# Shaping a minibinder against the arginine repressor

The binder covers a patch of β-strands and connecting loops on the arginine repressor from Myxococcota. The strands present mostly nonpolar side chains, while the loops carry polar and acidic ones. The binder, a helical protein of 94 residues, meets this surface mainly with helices 1 and 4. None of these designs has been made or assayed, so all structures and effects on binding are predictions.

Target sequence: MSSTKERRNILRQLLLSGVAGSTQDQLVEALSARGIQTTQSTVSRDLKRLGAQRQARENGTTVYRLEPTTRSDFPAEMVLSVEHNETMIVIRTHVGRAPAVGAELDDMGHPDVLGTIAGDDAVLVIPRSTSRVGALASELLELSKLS

Starting binder: SSEERAVKMAKEAVSALGELVGDENVKEFAKKINEEDLSFEEIADKALEVAKKLPLEVQKKLISIFLSIDKLYPGGGSSEAIKKLKEEFKELNQ

Backbone model:
């Protein structure tokens, strides 16, 4: 896994779990506690890529939070089917659309997705844990409006 | 052709798996198949041998990659290697 993708996935999980929001310094410390050394400038760029919302407090500090995704940004209309076995998920797409579906899955930063591989008309989704394959596939079916 | 698509996806998937799980046997396998001009059947046959050296969870992932690619791009010829991978996958998953 690329260190940039790993850092962003952990950062996404930290933001989703934080009810009150976190400062950039708190996020750098939280990443360090998980073995990821980084800088505030790197975290700032990651926050922009994740679409994290800024909230200024009265004392002048800025905290960041990420709304849980219930978004219709997922390109559901491009997906034809979602199937799985005990370890892998296969998404079939319209020809030429698999890269867009794979990119959206990567950008979503789902904690159960280790990575994706897109061909022309299919995406292989590599789950982080085999115990969660069925649950992940069900979520992808719902996002694709196929359940 | 379906075989060309299958070979390309196999090279990409094995490379990605090696990096994602950090397994040196998978990384070396990825390097070998990217350097050599192998058919999909030849790559699948080598995958069967490599899988035996892997931790169980990585073994399942590697085998599943090849079974998924075979399903996606049939027509490169079902090989004895794919049949053996199917049998091994069933045994691993009980």
């Amino acid at each position: 896994m690329s260190s940039t993708k790993e850092r962003r996935n952990i950062l996404r999980q930290l933001l989703l779990s934080g009810v009150a929001g976190s400062t950039q310094d708190q996020l750098v410390e939280a990443l360090s506690a998980r073995g990821i050394q980084t800088t505030q400038s790197t975290v700032s760029r990651d926050l922009k890529r994740l679409g994290a919302q800024r909230q200024a407090r009265e004392n002048g500090t800025t905290v960041y939070r990420l709304e849980p995704t219930t978004r219709s940004d997922f390109p559901a209309e491009m997906v034809l089917s979602v199937e799985h076995n005990e370890t892998m998920i296969v998404i079939r797409t319209h020809v030429g659309r698999a890269p867009a579906v794979g990119a959206e899955l990567d950008d979503m930063g789902h904690p159960d997705v280790l990575g994706t591989i897109a061909g022309d008309d299919a995406v292989l989704v590599i789950p982080r844990s085999t115990s969660r394959v069925g649950a992940l596939a069900s979520e992808l079916l719902e996002l694709s409006k196929l359940s | 052709s379906s075989e060309e698509r299958a070979v390309k996806m196999a090279k990409e998937a094995v490379s990605a798996l090696g990096e994602l799980v950090g397994d040196e046997n998978v990384k070396e396998f990825a390097k070998k198949i990217n350097e050599e001009d192998l058919s999909f059947e030849e790559i699948a046959d080598k995958a069967l041998e490599v899988a035996k050296k892997l931790p169980l969870e990585v073994q399942k992932k590697l085998i599943s990659i090849f079974l998924s690619i075979d399903k996606l791009y049939p027509g490169g010829g079902s090989s004895e290697a794919i049949k053996k991978l199917k049998e091994e996958f069933k045994e691993l998953n009980q």

Each round makes one mutation in the binder and compares the result with the reference, the best design up to that point.

## 1. What does K61->Y do in helix 4?

Predicted binding is much stronger. The lysine rests against the target's I126. Tyrosine keeps that contact, extends to target residues T87, P127 and T130, and hydrogen bonds to the backbone of P127. Nearby, the binder's S64 trades its hydrogen bond with target T87 for a packing contact. The site probably suits a broad ring that can both cover surface and offer a polar group. Y61 becomes part of the reference.

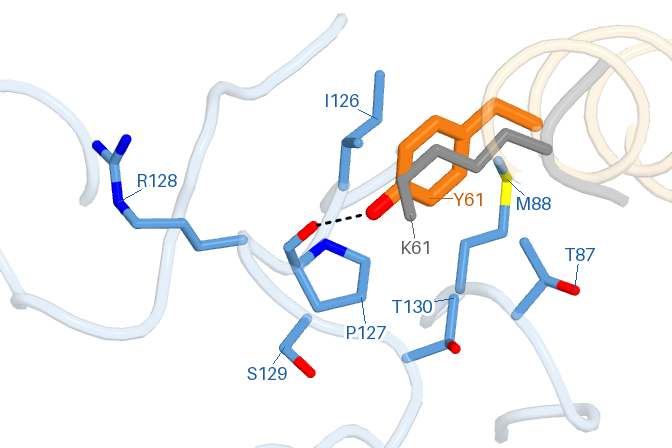
K61->Y beside target residues T87, I126, P127 and T130, with the old side chain in gray, the new one in orange and the target's residues in blue. Only one of the repeated predictions is pictured each time, with dashes for its possible hydrogen bonds; the description keeps to bonds found in a majority of the models.

## 2. How does the design respond to F89->M in helix 5?

This mutation is predicted to diminish binding sharply. Phenylalanine lies along the target loop of N85, E86 and T87, whereas methionine only grazes T87. The binder's E57 and Y61 also lose hold of target T130, and its N93 leaves target E86, although the backbone of binder L72 gains a hydrogen bond to target R92. The cost may come from this wider disturbance. F89 stays.

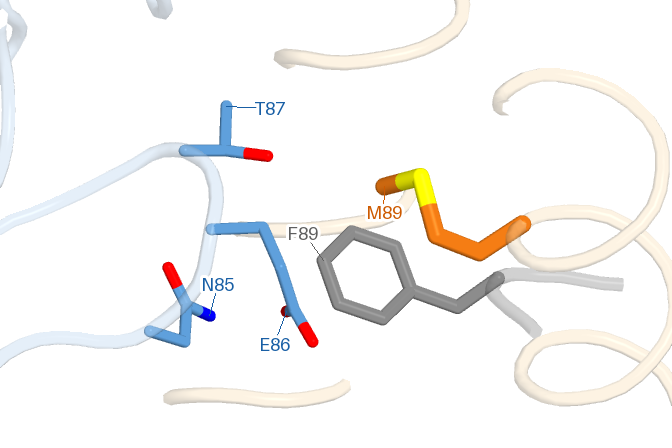
F89->M next to the target's N85, E86 and T87.

## 3. What comes of L72->I in helix 4?

By the model, the design is less likely to bind. Leucine touches the target's V90, R92 and A122. Isoleucine keeps V90 and A122 but loses R92, while binder Y61 picks up target M88. The two side chains have the same size and similar chemistry, so shape is the likely cause: isoleucine branches closer to the backbone and may not reach as well. The reference keeps leucine.

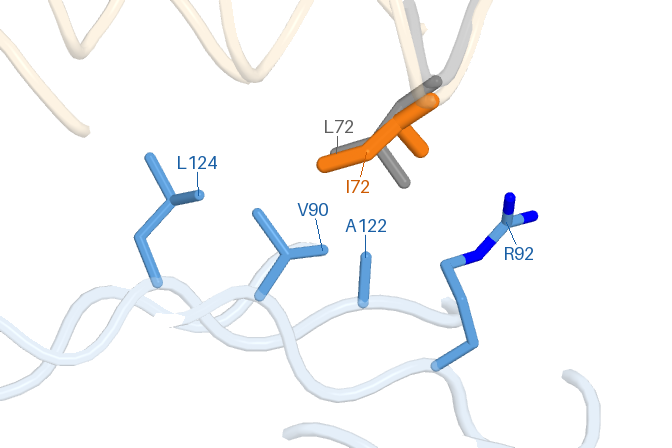
L72->I with target residues V90, R92, A122 and L124.

## 4. What happens with M9->F in helix 1?

The mutation is predicted to boost binding. Methionine contacts the target's A122 and L124, and phenylalanine adds I117, A118 and G119 to these. The binder's I65 also comes into contact with target L124. Alanine and glycine take up little space, which plausibly lets a flat ring settle close to the backbone between the larger nonpolar side chains. F9 joins Y61 in the reference.

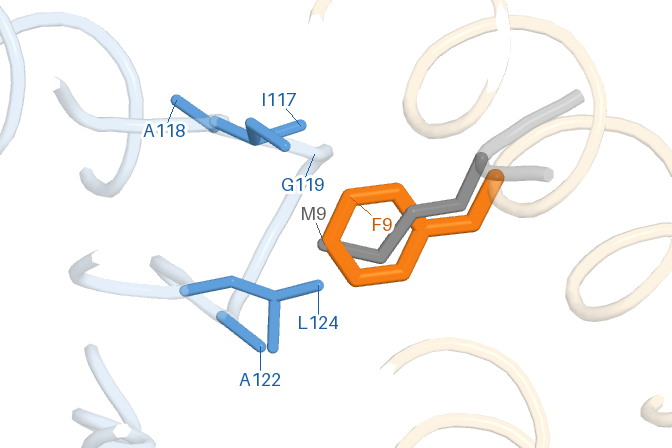
M9->F among the target's I117, A118, G119, A122 and L124.

## 5. What is the effect of Y73->F, in the loop after helix 4?

Predicted binding is far weaker. The tyrosine hydrogen bonds to the target's D121, while phenylalanine, which lacks the hydroxyl, merely brushes target R92. Elsewhere, binder F9 loses target A118 and binder Y61 gains target M88. Since the hydroxyl is the only chemical difference, its bond to the aspartate appears to be an important anchor. Y73 is retained.

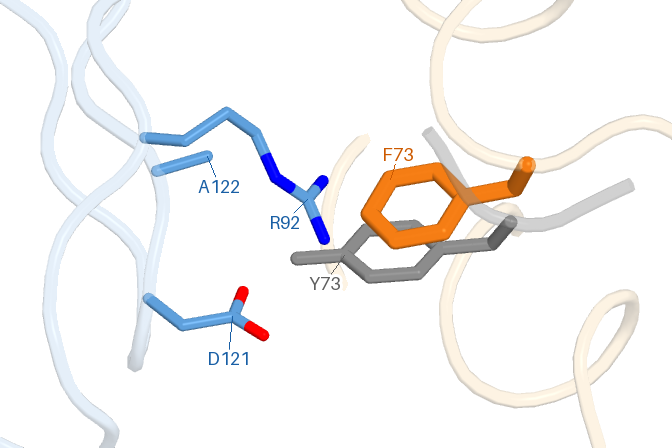
Y73->F near target residues R92, D121 and A122.

## 6. How does A13->Q in helix 1 fare?

The model makes this design much less likely to bind. Alanine sits against the target's I117. With glutamine, the complex cannot be placed reliably, so there are no new contacts to interpret. A reasonable inference is that the helix passes too close to this nonpolar surface to admit a longer, polar side chain. Alanine remains.

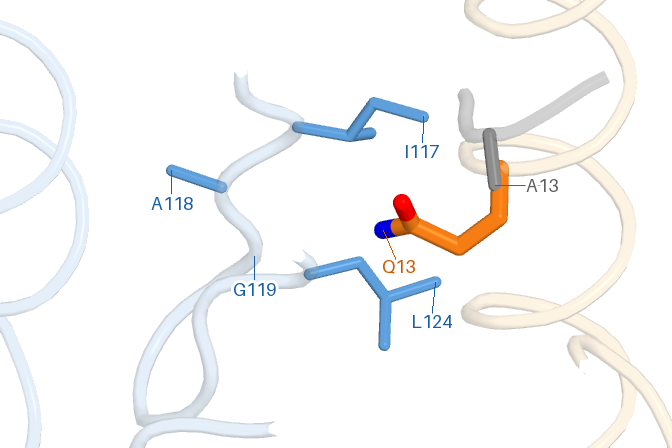
A13->Q with the target's I117, A118, G119 and L124.

## 7. What follows from E12->D in helix 1?

Predicted binding is essentially unchanged. Glutamate has only glancing contact with the target's I117, A118 and G119, and the shorter aspartate just skims I117. A salt bridge appears between binder R5 and target D120, with no clear net benefit. Position 12 seems peripheral enough to take either acid, and the reference keeps E12.

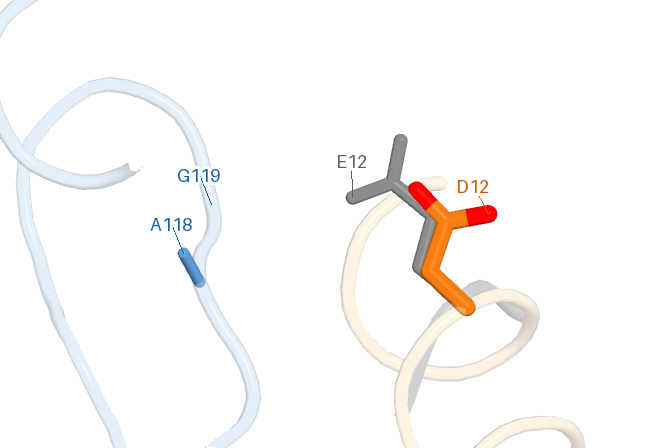
E12->D alongside target residues A118 and G119.

## 8. What does E19->R do in helix 1?

It leaves predicted binding about where it was. Neither glutamate nor arginine makes a lasting contact with the target. Even a reversal of charge goes unnoticed, as might be expected for a side chain outside the interface. The mutation is not carried forward.

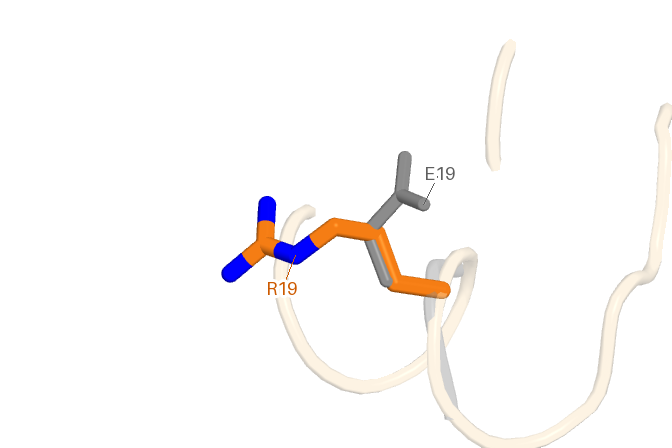
E19->R, with no target residue close enough to be drawn.

## 9. How does the design respond to L20->K in helix 1?

This mutation is predicted to diminish binding. Leucine and lysine both lie against the target's G115, but binder I65 loses target L124, while binder Y61 gains target M88. Lysine may be a poorer cover for this stretch of strand because it brings a charged group that prefers to stay in water. L20 stays.

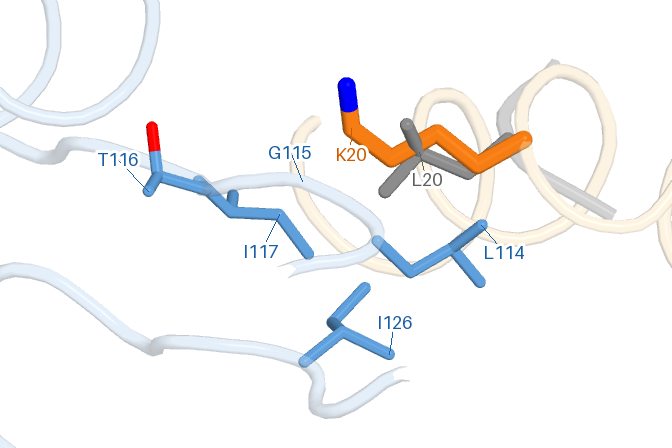
L20->K facing the target's L114, G115, T116, I117 and I126.

## 10. What comes of K60->Q in helix 4?

The design is about as likely to bind as before, by the model. Lysine and glutamine each make only faint contact with the target's T87. The positive charge evidently contributes little here, even though the neighboring binder residue, Y61, is closely involved in the interface. The reference is unchanged.

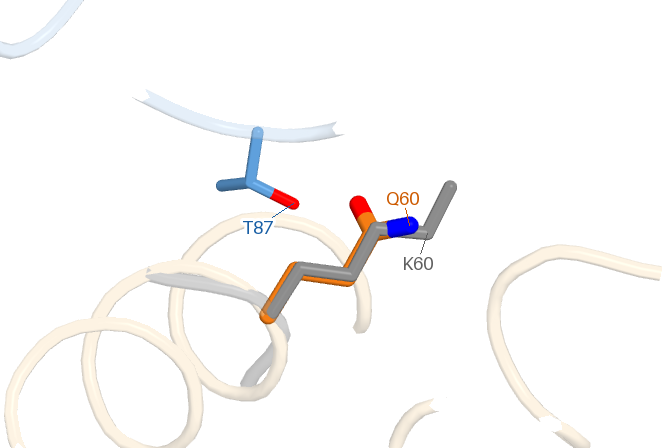
K60->Q beside target residue T87.

## 11. What happens with F89->P in helix 5?

Predicted binding is weaker. Proline has no persistent contact with the target, so the ring's contacts with N85, E86 and T87 disappear. The binder's N93 also leaves target E86. Proline cannot donate a backbone hydrogen bond and may distort the helix, which could account for the effect on a residue one turn away. Phenylalanine is kept.

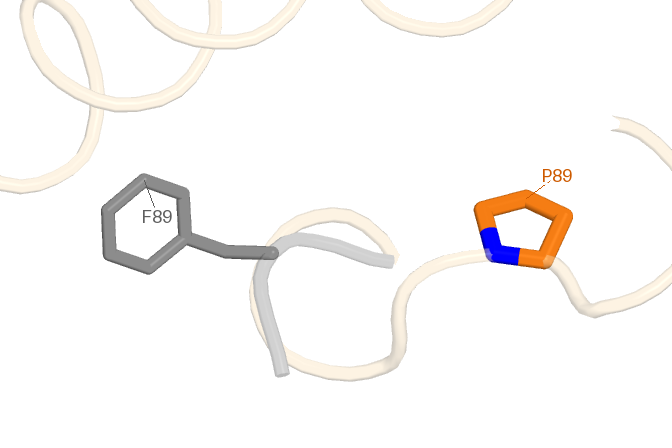
F89->P, with the old binder laid onto the new pose and no target residue near enough to be drawn.

## 12. What is the effect of L20->Q in helix 1?

By the model, binding becomes less likely. Glutamine preserves leucine's contact with the target's G115 and adds a hydrogen bond to the backbone of target T116, while binder Y61 gains target M88. The added contacts do not explain the decline. Together with the lysine result, it suggests that this position prefers a nonpolar side chain, perhaps because a new hydrogen bond does not repay the cost of shedding water. Leucine remains in the reference.

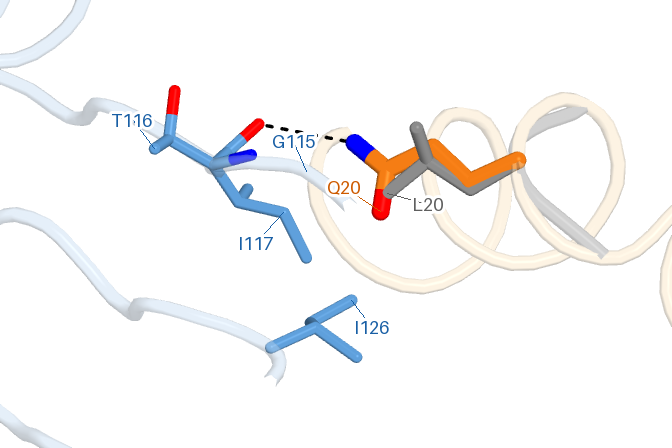
L20->Q near the target's G115, T116, I117 and I126, with the old binder laid onto the new pose.

## 13. How does F89->S in helix 5 fare?

Predicted binding holds roughly level. Serine gives up the ring's contacts with target N85, E86 and T87 and forms no steady ones of its own. Losing those contacts therefore cannot by itself explain the methionine and proline results. Both of those mutations also separate binder N93 from target E86, which serine does not, so disturbance of the surroundings may matter more. With no gain, F89 stays.

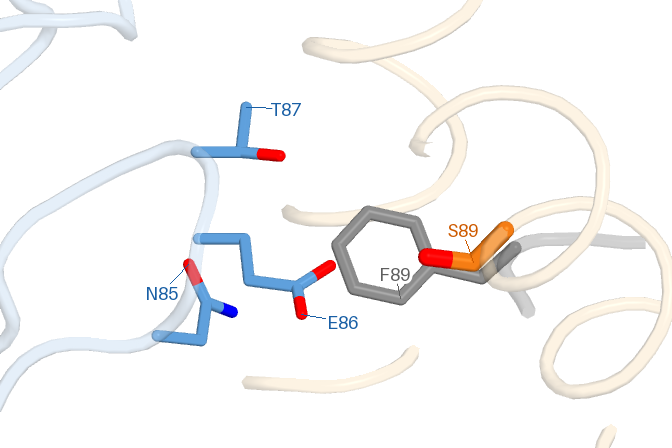
F89->S with target residues N85, E86 and T87.

## 14. What follows from I65->W in helix 4?

It is predicted to diminish binding severely. Isoleucine nestles against the target's M88 and L124, whereas the tryptophan design yields no trustworthy arrangement of the complex. The large double ring is probably too bulky for this spot and may hold the helix away from the strands. I65 is retained.

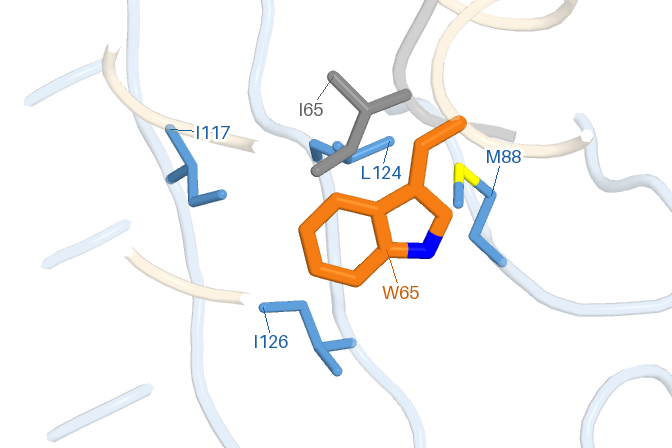
I65->W amid the target's M88, I117, L124 and I126.

## 15. What does E57->D do in helix 4?

There is no appreciable change in predicted binding. Glutamate hydrogen bonds to the target's T130, which the shorter aspartate scarcely reaches. That bond seems to be worth little, possibly because water can replace it at the edge of the interface. The reference keeps E57.

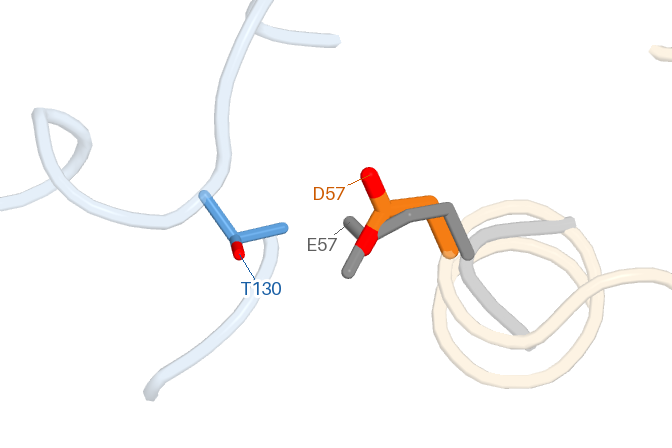
E57->D next to target residue T130.

## Which design comes out ahead?

The best design carries K61->Y and M9->F. Its predicted binding is much stronger than that of the starting binder, and its interface is modelled with confidence.

Final binder: SSEERAVKFAKEAVSALGELVGDENVKEFAKKINEEDLSFEEIADKALEVAKKLPLEVQKYLISIFLSIDKLYPGGGSSEAIKKLKEEFKELNQ

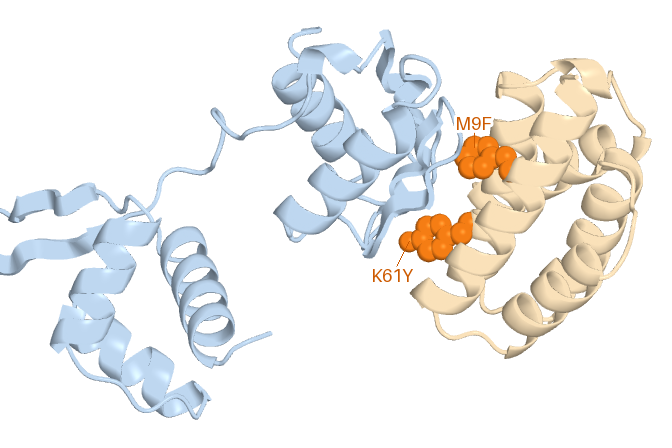
The whole final complex, with the target in pale blue, the binder in pale orange and the side chains that differ from the start as orange spheres.

## What does this target want from a binder?

The predictions favor aromatic rings where there is surface to spread across. That means phenylalanine at binder position 9, over the target's I117 to G119, A122 and L124, and tyrosine at 61, against the target's I126 and the backbone of P127. They also favor tyrosine at 73, whose hydroxyl can bond to target D121.

Around these, they favor nonpolar side chains of fitting size and shape: alanine at 13 against target I117, leucine at 20 over G115, isoleucine at 65 against M88 and L124, and leucine at 72 reaching V90, R92 and A122. The modelled complex also has salt bridges from binder R5, K8 and K71 to target D121, D120 and E83, respectively, though no round mutates them.

Binder positions 12, 19, 57 and 60 tolerate the substitutions tried, and 89 accepts serine as well as phenylalanine. The predictions argue against added bulk at 13 or 65, polar or charged side chains at 20, isoleucine at 72, removal of the hydroxyl at 73, and methionine or proline at 89.